The target was the glyoxalase/bleomycin resistance protein/dioxygenase.

Target sequence: MWSGSVIFLGTNDLEKVHDFYHNVLQLPLFKDQGACRIYEIPGGGMIGFCTHMEVKSEGKAPIITLLTEEVDRAYGSLIDNGYQPFNKPKTNPDFKIYHFFSEDPNGYSLEIQKFLD

Starting minibinder: GPMPPESMARVLRIAEEAVAEARQRDAARGTVRLGEIAQELLDALRALQRQRATVAEVNAVVSEHIRQYGDEVDDEIIRSLMAIRRVLFAAQ

This is the structural model for those sequences.
């Protein structure tokens, strides 16, 4: 029945989105629809950013979480590309994850993690 | 110009809640450090409100707090800092 999923979020700047998600984080560009660009997350799902949607977040949501076994490498890549995460990778034993927090060019919360269980 | 008063009120509310919650976690652990760190930011933000600081000035203080304490604090303080940063992004 279902063949995939996309989460759409708003942006004011598709080129900053592309530079971050495609060039820095190496997510493949799935489709460019002019007002929207959609990126693949290998392992499942897609994330799209549209200029006709408001950049919107409230309180502690949403969090864009990208899963990888190479958490330390991803942290280093963000630093090397001039971004500053909120913290160094660390274990959170309550959720059994190794992760860190950062933010994307729209100000959405970003989490990069792997599950330890 | 000065940061919009509504946005500053939202930032202060988040910071106040972060202090209360940090002190609860401290009390459960017999420590004081998370509350002290959270209170330091709240005090700075209150001063910035009185000075009618710009978004850029508020953001500079928040960014320095993250640089100084981000690796020391727990995830819940980080989530509060992220929530504050989202208000600042929206206010620019």
């Amino acid at each position: 029945m279902w063949s995939g999923s996309v989460i759409f979020l708003g942006t004011n700047d598709l080129e900053k989105v592309h530079d971050f998600y495609h060039n820095v984080l190496q997510l493949p560009l799935f489709k460019d629809q002019g007002a929207c660009r959609i990126y693949e997350i290998p392992g499942g799902g897609m994330i799209g950013f549209c200029t006709h949607m408001e950049v919107k977040s409230e309180g502690k949501a949403p969090i864009i979480t990208l899963l990888t076994e190479e958490v330390d490498r991803a942290y280093g890549s963000l630093i090397d590309n001039g971004y500053q995460p909120f913290n160094k990778p660390k274990t959170n034993p309550d959720f059994k994850i190794y992760h860190f927090f950062s933010e994307d060019p729209n100000g959405y919360s970003l989490e990069i993690q792997k599950f330890l269980d | 110009g000065p940061m919009p008063p509504e946005s500053m009120a939202r930032v202060l509310r988040i910071a106040e809640e972060a202090v209360a919650e940090a002190r609860q976690r401290d009390a459960a652990r017999g420590t004081v450090r998370l509350g002290e760190i959270a209170q330091e930011l709240l005090d700075a933000l209150r001063a910035l409100q009185r000075q009618r600081a710009t978004v850029a000035e508020v953001n500079a203080v928040v960014s320095e707090h993250i640089r100084q304490y981000g690796d020391e604090v727990d995830d819940e303080i980080i989530r509060s800092l992220m929530a504050i940063r989202r208000v600042l992004f929206a206010a620019q």

Every structure and binding outcome described here was computed, and none was measured.

## Met82Val

The first candidate put Met82Val into helix 4 of the starting design and was predicted to be a far weaker binder. Methionine had rested against target Phe86, Phe101 and Ser109, whereas valine reached only Phe86. Binder Ile78 and Leu81 also lost touch with that ring, and binder Asp71 lost its salt bridge to target Lys88. A short, branched side chain probably could not span the aromatic patch. The starting design remained the template, the best design so far and the basis for the next candidate.

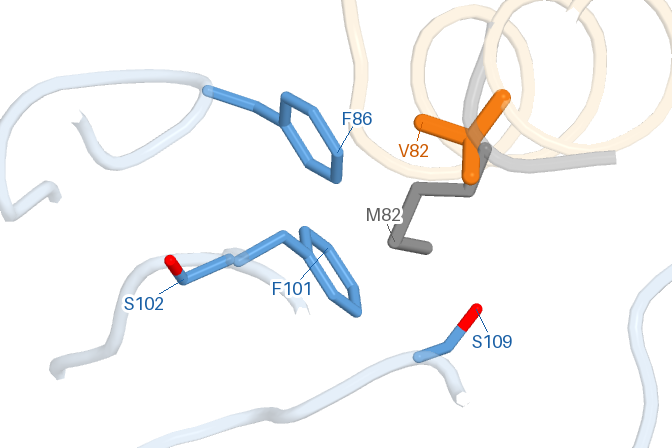
Met82Val beside target Phe86, Phe101 and Ser109, with the old side chain in gray, the new one in orange and target residues in blue. Only one of the repeated predictions is pictured each time, with dashes for its possible hydrogen bonds; the text counts only contacts that most of the models share.

## Ile78Leu

After Ile78Leu in helix 4, the binder was predicted to hold the target more tightly than the template did. Leucine kept isoleucine's contacts with target Phe86 and Phe101 and added Asn87. Binder Glu76 and Arg79 gained backbone-mediated hydrogen bonds with target Lys60, although binder Leu81 and Arg85 came away from target Phe86. Leucine branches farther from the backbone than isoleucine, which may have suited both the helix and this surface. The replacement was carried forward.

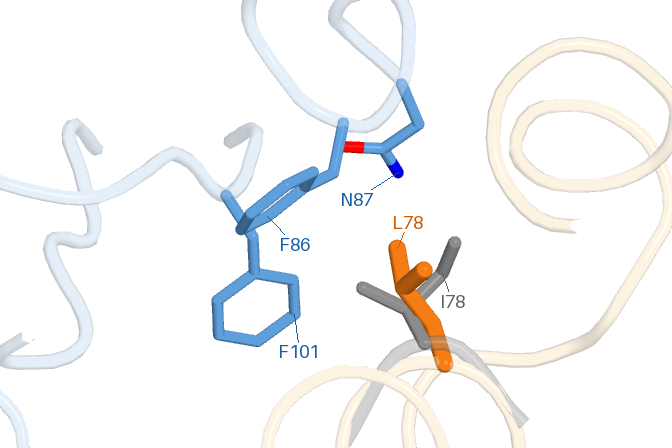
Ile78Leu with target Phe86, Asn87 and Phe101.

## Arg67His, Asp74Asn, Met82Lys and Phe89Met

Together, Arg67His, Asp74Asn, Met82Lys and Phe89Met sharply decreased the binder's predicted affinity. In the template, Arg67 in helix 3 had no lasting partner, the loop residue Asp74 grazed target Lys90, and Phe89 in helix 4 lay against target Asn106 and Gly107. The candidate could not be placed reliably on the target, so its contacts were unknown. Putting a charge where Met82 had met two aromatic rings was a plausible cause, but the other replacements may have contributed. None was kept.

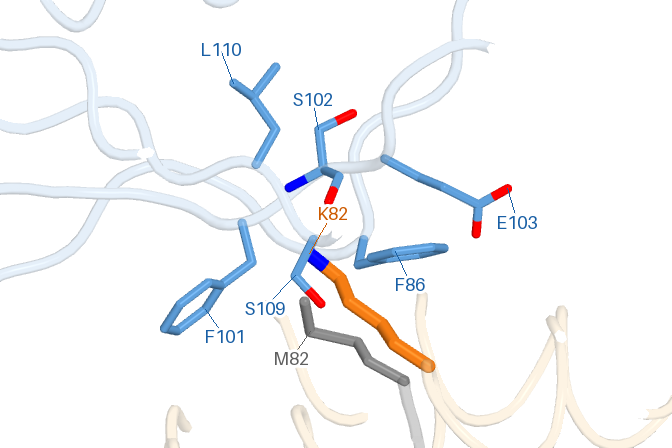
Met82Lys, with the candidate laid onto the template's pose, near target Phe86, Phe101 and Ser109.

## Asp74Glu, Glu76Asn, Ser80Trp and Met82Arg

Were the binder to take on Asp74Glu, Glu76Asn, Ser80Trp and Met82Arg, the expected result would be a large loss of binding. No trustworthy bound arrangement emerged. Besides lengthening the loop side chain at 74, the candidate replaced two helix 4 partners of target Lys60: Glu76, which had made a salt bridge, and Ser80, which had made a hydrogen bond. It also put a charge at binder position 82 again. Any of these could have done harm, and the template stayed as it was.

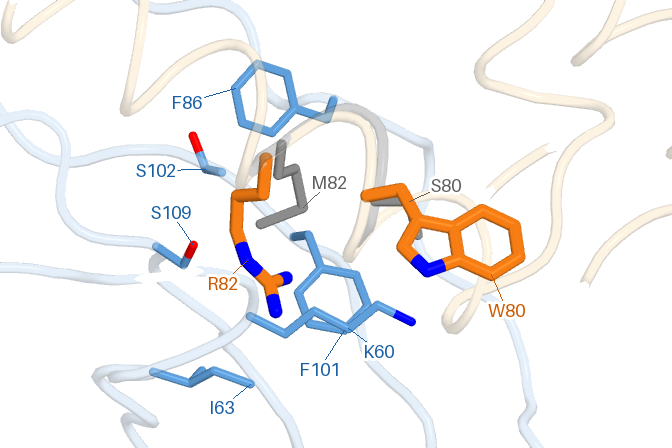
Met82Arg and Ser80Trp, overlaid on the template's pose, with target Lys60, Ile63, Phe86 and Phe101.

## Ile66Tyr and Arg67Tyr

Compared with the template, Ile66Tyr and Arg67Tyr in helix 3 produced far looser predicted binding. Binder Ile66 had leaned on target Phe86, while Arg67 had made no stable contact. A bulky tyrosine might have crowded the target's ring, but the candidate's placement was too uncertain to show this, and neither replacement was tried alone. Both were dropped.

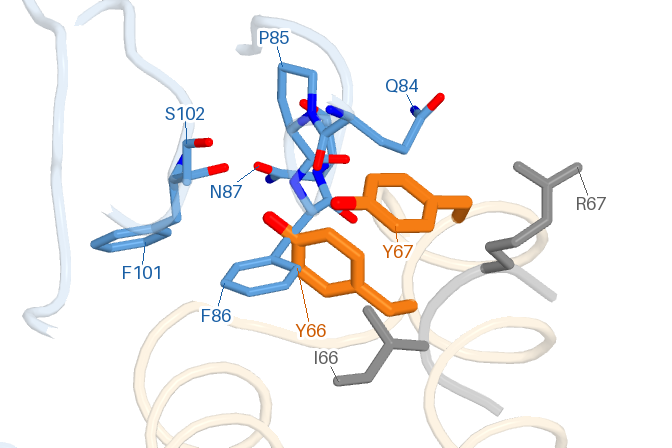
Ile66Tyr and Arg67Tyr, superimposed on the template's pose, near target Gln84, Pro85, Phe86 and Asn87.

## Arg79Met and Phe89Leu

The candidate with Arg79Met and Phe89Leu, both in helix 4, was built from the template and modelled as the stronger binder. Methionine still lay against target Lys60 and Phe101, though it gave up arginine's contact with Ile63 and its hydrogen bond to the Lys60 backbone. Leucine lost phenylalanine's contacts with target Asn106 and Gly107, while binder Arg85 returned to target Phe86.

These contacts, mostly losses, did not explain the gain. Removing a positive charge beside target Lys60 may have helped, but the credit belonged to the pair, and both entered the template.

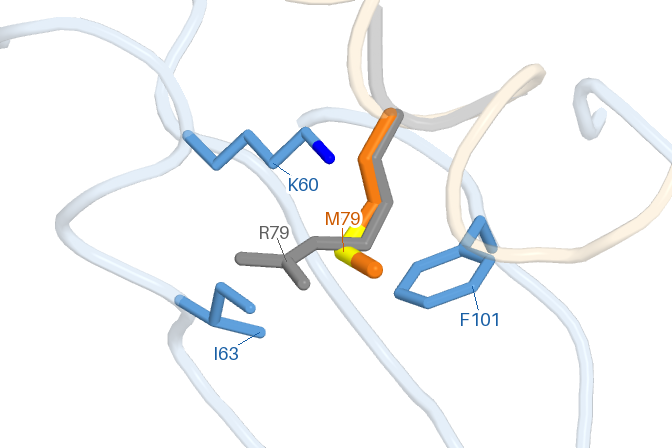
Arg79Met among target Lys60, Ile63 and Phe101.

## Glu21Val and Asp71Gln

After Glu21Val and Asp71Gln, the binder's computed hold on the target was much looser than the template's. Position 21 in helix 1 had no regular contact before or after. In helix 3, Gln71 touched target Lys88 and hydrogen-bonded to its backbone just as aspartate had, so the contacts offered no explanation. Both replacements removed negative charge, perhaps weakening attraction to a site bearing several lysines. Neither was retained.

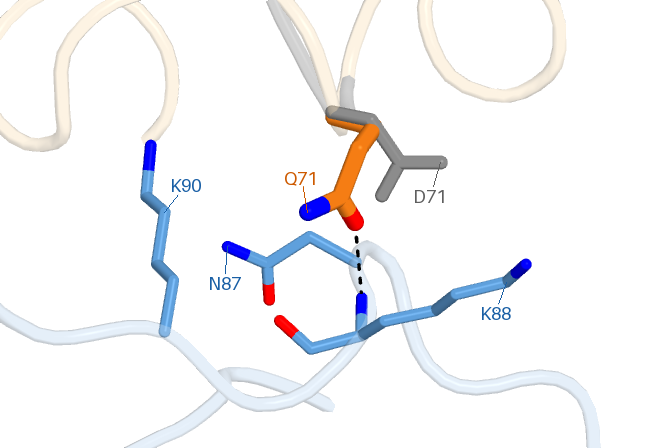
Asp71Gln next to target Asn87, Lys88 and Lys90.

## Asn59Phe

Within the binder, Asn59Phe did not appreciably alter predicted affinity. This helix 3 position made no sustained contact with the target as either residue, so the new ring apparently had nothing to grip. The template kept asparagine.

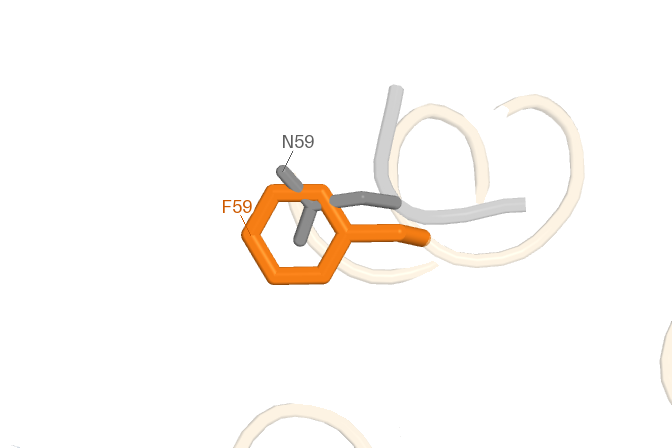
Asn59Phe on the binder, with no target residue close enough to be drawn.

## Leu89Lys

Giving the binder Leu89Lys was expected to bring essentially no change in binding. Leucine, near the end of helix 4, had no steady partner, and lysine only brushed target Glu103. The opposite charges formed no salt bridge, which suggested that mere proximity was worth little here. Leu89 stayed in the template.

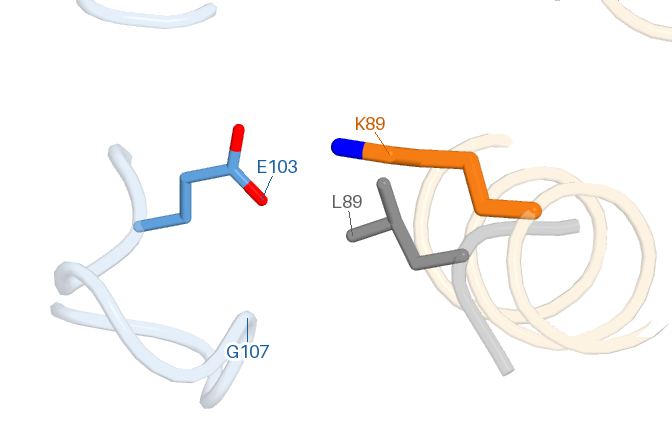
Leu89Lys near target Glu103 and Gly107.

## Leu78Glu

Leu78Glu in helix 4 produced much looser modelled binding than the template showed. Glutamate still touched target Phe86, Asn87 and Phe101, and even formed a salt bridge with target Lys90. However, binder Asp75 lost its own bridge to that lysine, and binder Arg10 lost its bridge to target Glu58. Pulling a carboxylate out of water to sit against aromatic rings is costly, and the new pairing probably did not repay that cost. Leucine was retained.

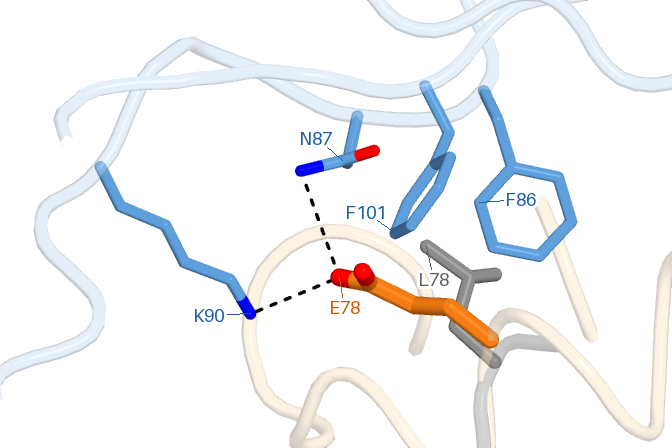
Leu78Glu with target Phe86, Asn87, Lys90 and Phe101.

## Leu78Phe and Leu89Glu

Built from the same template, the candidate with Leu78Phe and Leu89Glu was predicted to be the weaker binder by a wide margin. Phe78 met the same target residues as leucine, and Glu89, farther along helix 4, found no partner. Binder Met82, meanwhile, lost contact with target Ser109. The larger ring may have disturbed the neighboring fit, or the new acid may have been repelled by target Glu103. The effects could not be separated, and both replacements were discarded.

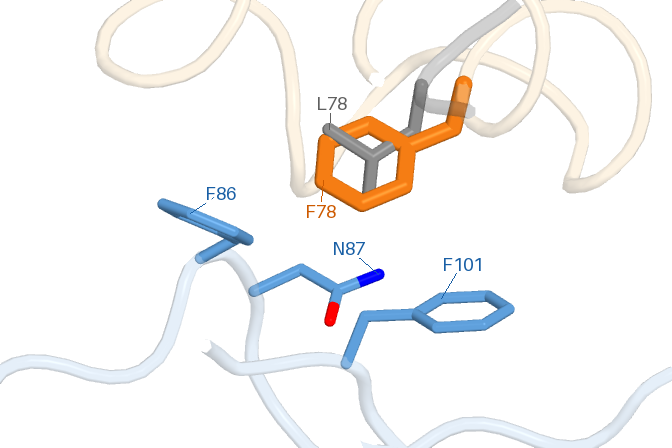
Leu78Phe against target Phe86, Asn87 and Phe101.

## Arg10Tyr and Ala83Gln

With Arg10Tyr and Ala83Gln, the binder was expected to hold on more loosely than the template. In helix 1, position 10 traded a salt bridge with target Glu58 for a hydrogen bond to the backbone of target Gly59. In helix 4, Gln83 kept alanine's contact with that glycine and also reached target Lys60, while binder Glu76 lost its backbone hydrogen bond to the lysine. The new contacts with this target loop seemed a poor exchange for the old ones, and the template was unchanged.

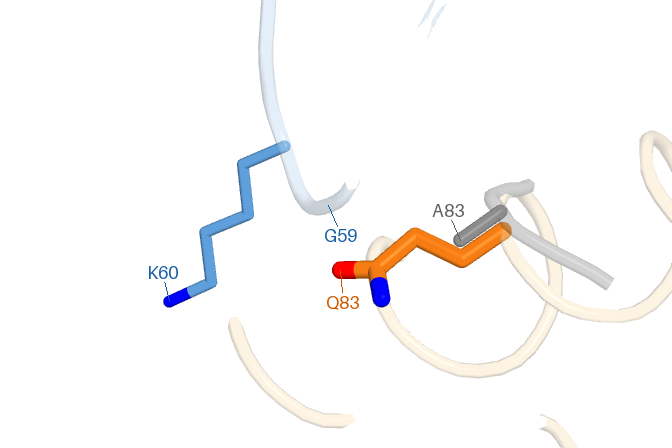
Ala83Gln beside target Gly59 and Lys60.

## Arg25Phe and Arg86Gln

The replacements Arg25Phe and Arg86Gln decreased the binder's computed affinity. Arg25 in helix 1 had only skimmed target Asp94, and phenylalanine made no lasting contact. In helix 4, Gln86 preserved a hydrogen bond to target Ser109 and added one to the backbone of target Gly107, but lost arginine's links to target Ser57 and Gly59. Arginine's reach into that loop may have mattered, though it was not tested separately. Both arginines stayed.

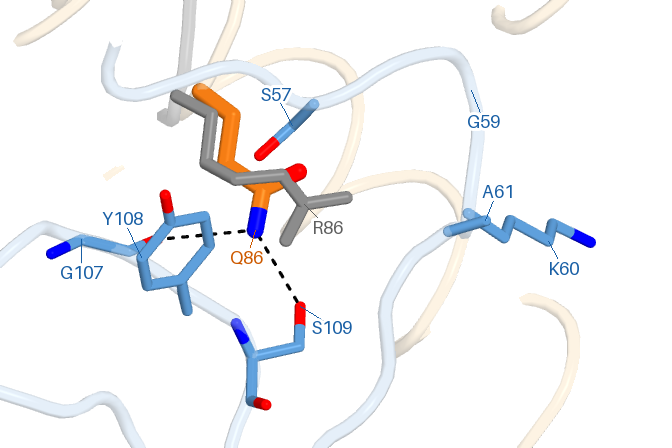
Binder Arg86Gln with target Ser57, Gly59, Gly107 and Ser109.

## Asp71Trp and Ala83Arg

Were the binder to adopt Asp71Trp and Ala83Arg, the predicted result would be a severe loss of binding. In the template, Asp71 in helix 3 engaged target Lys88, and the small Ala83 in helix 4 sat against target Gly59. The candidate had no dependable position on the target. Added bulk and a more positive charge near the target's lysines were both possible causes, and neither replacement was kept.

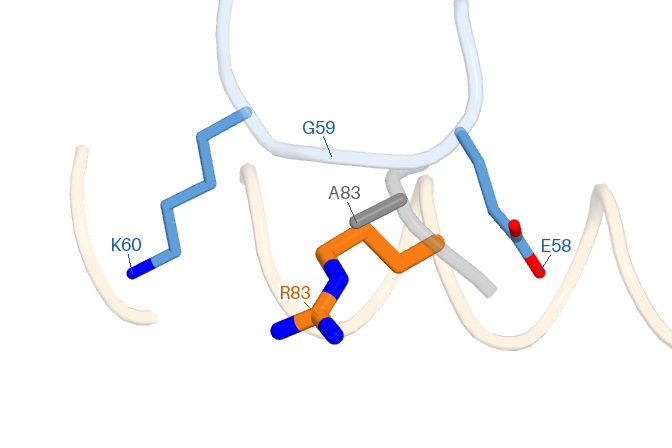
Ala83Arg near target Glu58, Gly59 and Lys60.

## Ala28Glu, Asn59Phe, Gln68Arg and Ile77Leu

Set against the template, Ala28Glu, Asn59Phe, Gln68Arg and Ile77Leu produced tighter predicted binding. Position 28 lay in binder helix 1, positions 59 and 68 in helix 3, and position 77 in helix 4. None touched the target consistently before or after, so direct contacts could not account for the gain. The group may have steadied the binder's own fold. Asn59Phe alone had made little difference, which pointed to the other three or to the combination. All four joined the template.

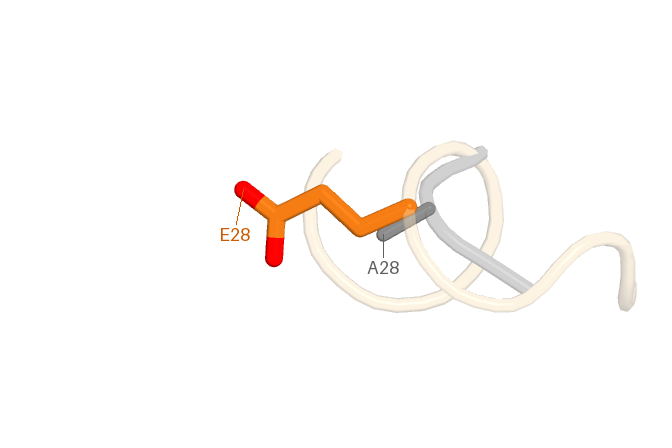
Ala28Glu on the binder, with no target residue near enough to appear.

## Arg10Ala, Gly70Leu, Glu76Leu and Leu78Val

The candidate carrying Arg10Ala, Gly70Leu, Glu76Leu and Leu78Val was computed to be a weaker binder than the new template. Ala10 and Leu76 gave up the salt bridges to target Glu58 and Lys60, Val78 fell short of target Asn87, and binder Asp71 let go of target Lys88. There were gains too: Leu70 in helix 3 settled against target Phe86 and Asn87, and binder Glu21 bridged to target Lys60. These apparently did not cover the losses, and the set was dropped.

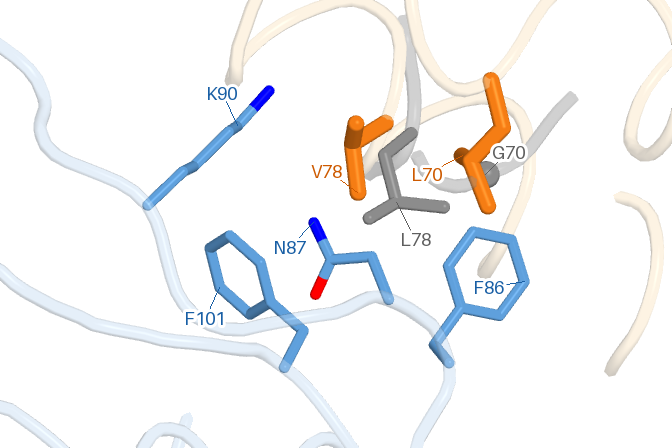
Leu78Val and Gly70Leu with target Phe86, Asn87, Lys90 and Phe101.

## Asp71Lys

After Asp71Lys in helix 3, the binder was predicted to grip the target far more loosely than the template did. Aspartate had rested on target Lys88 and hydrogen-bonded to its backbone, whereas lysine hardly reached it. Binder Leu78 also slipped off target Phe86. This lone replacement showed that position 71 mattered in the model, and the glutamine and tryptophan candidates fit the inference that it needed a small acid. Aspartate stayed.

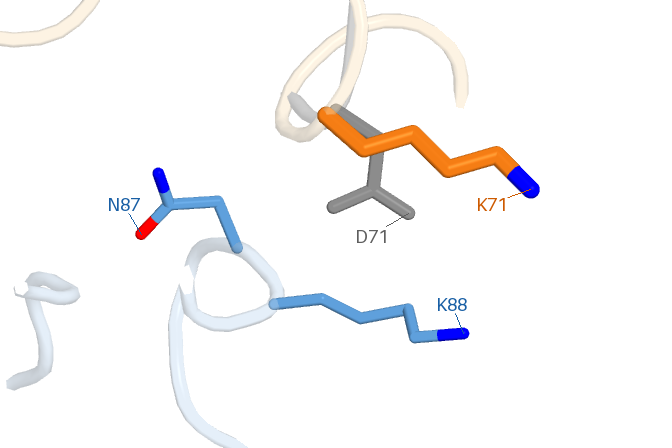
Asp71Lys beside target Asn87 and Lys88.

## Glu28Ala, Leu78Ile, Met79Tyr and Leu89Tyr

Combining Glu28Ala, Leu78Ile, Met79Tyr and Leu89Tyr greatly decreased predicted affinity. In helix 4, Tyr79 added a contact with target Ile63, and Tyr89 hydrogen-bonded to target Glu103. Binder Asp71 and Arg86 also gained interactions. On the other hand, Ile78 lost target Asn87, and binder Glu76 lost its backbone hydrogen bond to target Lys60. Position 28 in helix 1 still had no partner.

The return to isoleucine probably contributed, given the earlier comparison at position 78, but the contacts did not explain so large a drop. The template was retained.

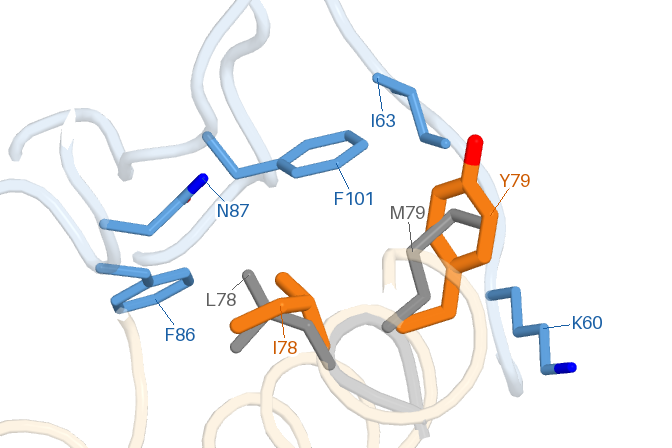
Leu78Ile and Met79Tyr with target Lys60, Ile63, Phe86, Asn87 and Phe101.

## The resulting design and the target's preferences

The best design overall carried Ala28Glu, Asn59Phe, Gln68Arg, Ile77Leu, Ile78Leu, Arg79Met and Phe89Leu. It was predicted to bind far better than the starting design, and its interface was modelled with confidence.

Final sequence: GPMPPESMARVLRIAEEAVAEARQRDAERGTVRLGEIAQELLDALRALQRQRATVAEVFAVVSEHIRRYGDEVDDELLMSLMAIRRVLLAAQ

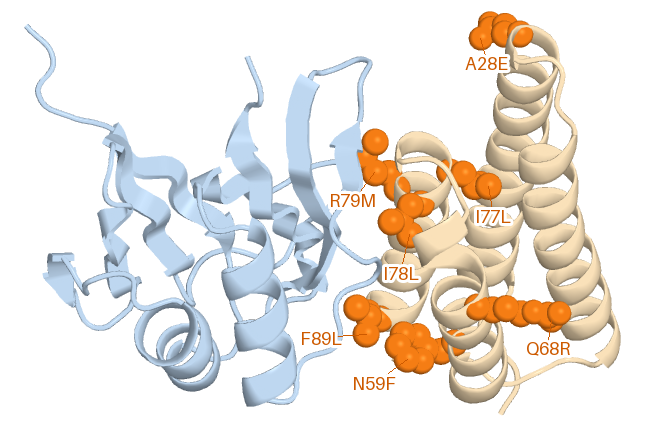
The whole final complex, with the target in pale blue, the binder in pale orange and the side chains that differ from the start as orange spheres.

The predictions favored a binder that covered target Phe86 and Phe101 with uncharged, nonaromatic side chains: Leu78, Met79 and Met82 from helix 4, supported by Ile66 from helix 3. The clearest evidence was for leucine over isoleucine or glutamate at 78, and for methionine over valine at 82.

Around that center, they favored acids facing the target's lysines, with binder Asp71 at Lys88, Asp75 at Lys90 and Glu76 at Lys60. Binder Arg10 and Arg85 paired with target Glu58 and Glu103, while a small Ala83 and a long, hydrogen-bonding Arg86 met the target loop at Gly59. Of these binder positions, only 71 was tested alone, and 75 and 85 were never varied. Binder positions 59 and 89 each tolerated a single replacement.

The predictions argued against charge or short branched side chains on the aromatic patch, and against a positive residue at 71. Less directly, they disfavored new aromatic rings at 66, 78 or 79 and the loss of the surrounding salt bridges. Extra contacts alone did not reliably improve predicted binding, and the favored design combined a well-fitted hydrophobic center with a rim of complementary charges.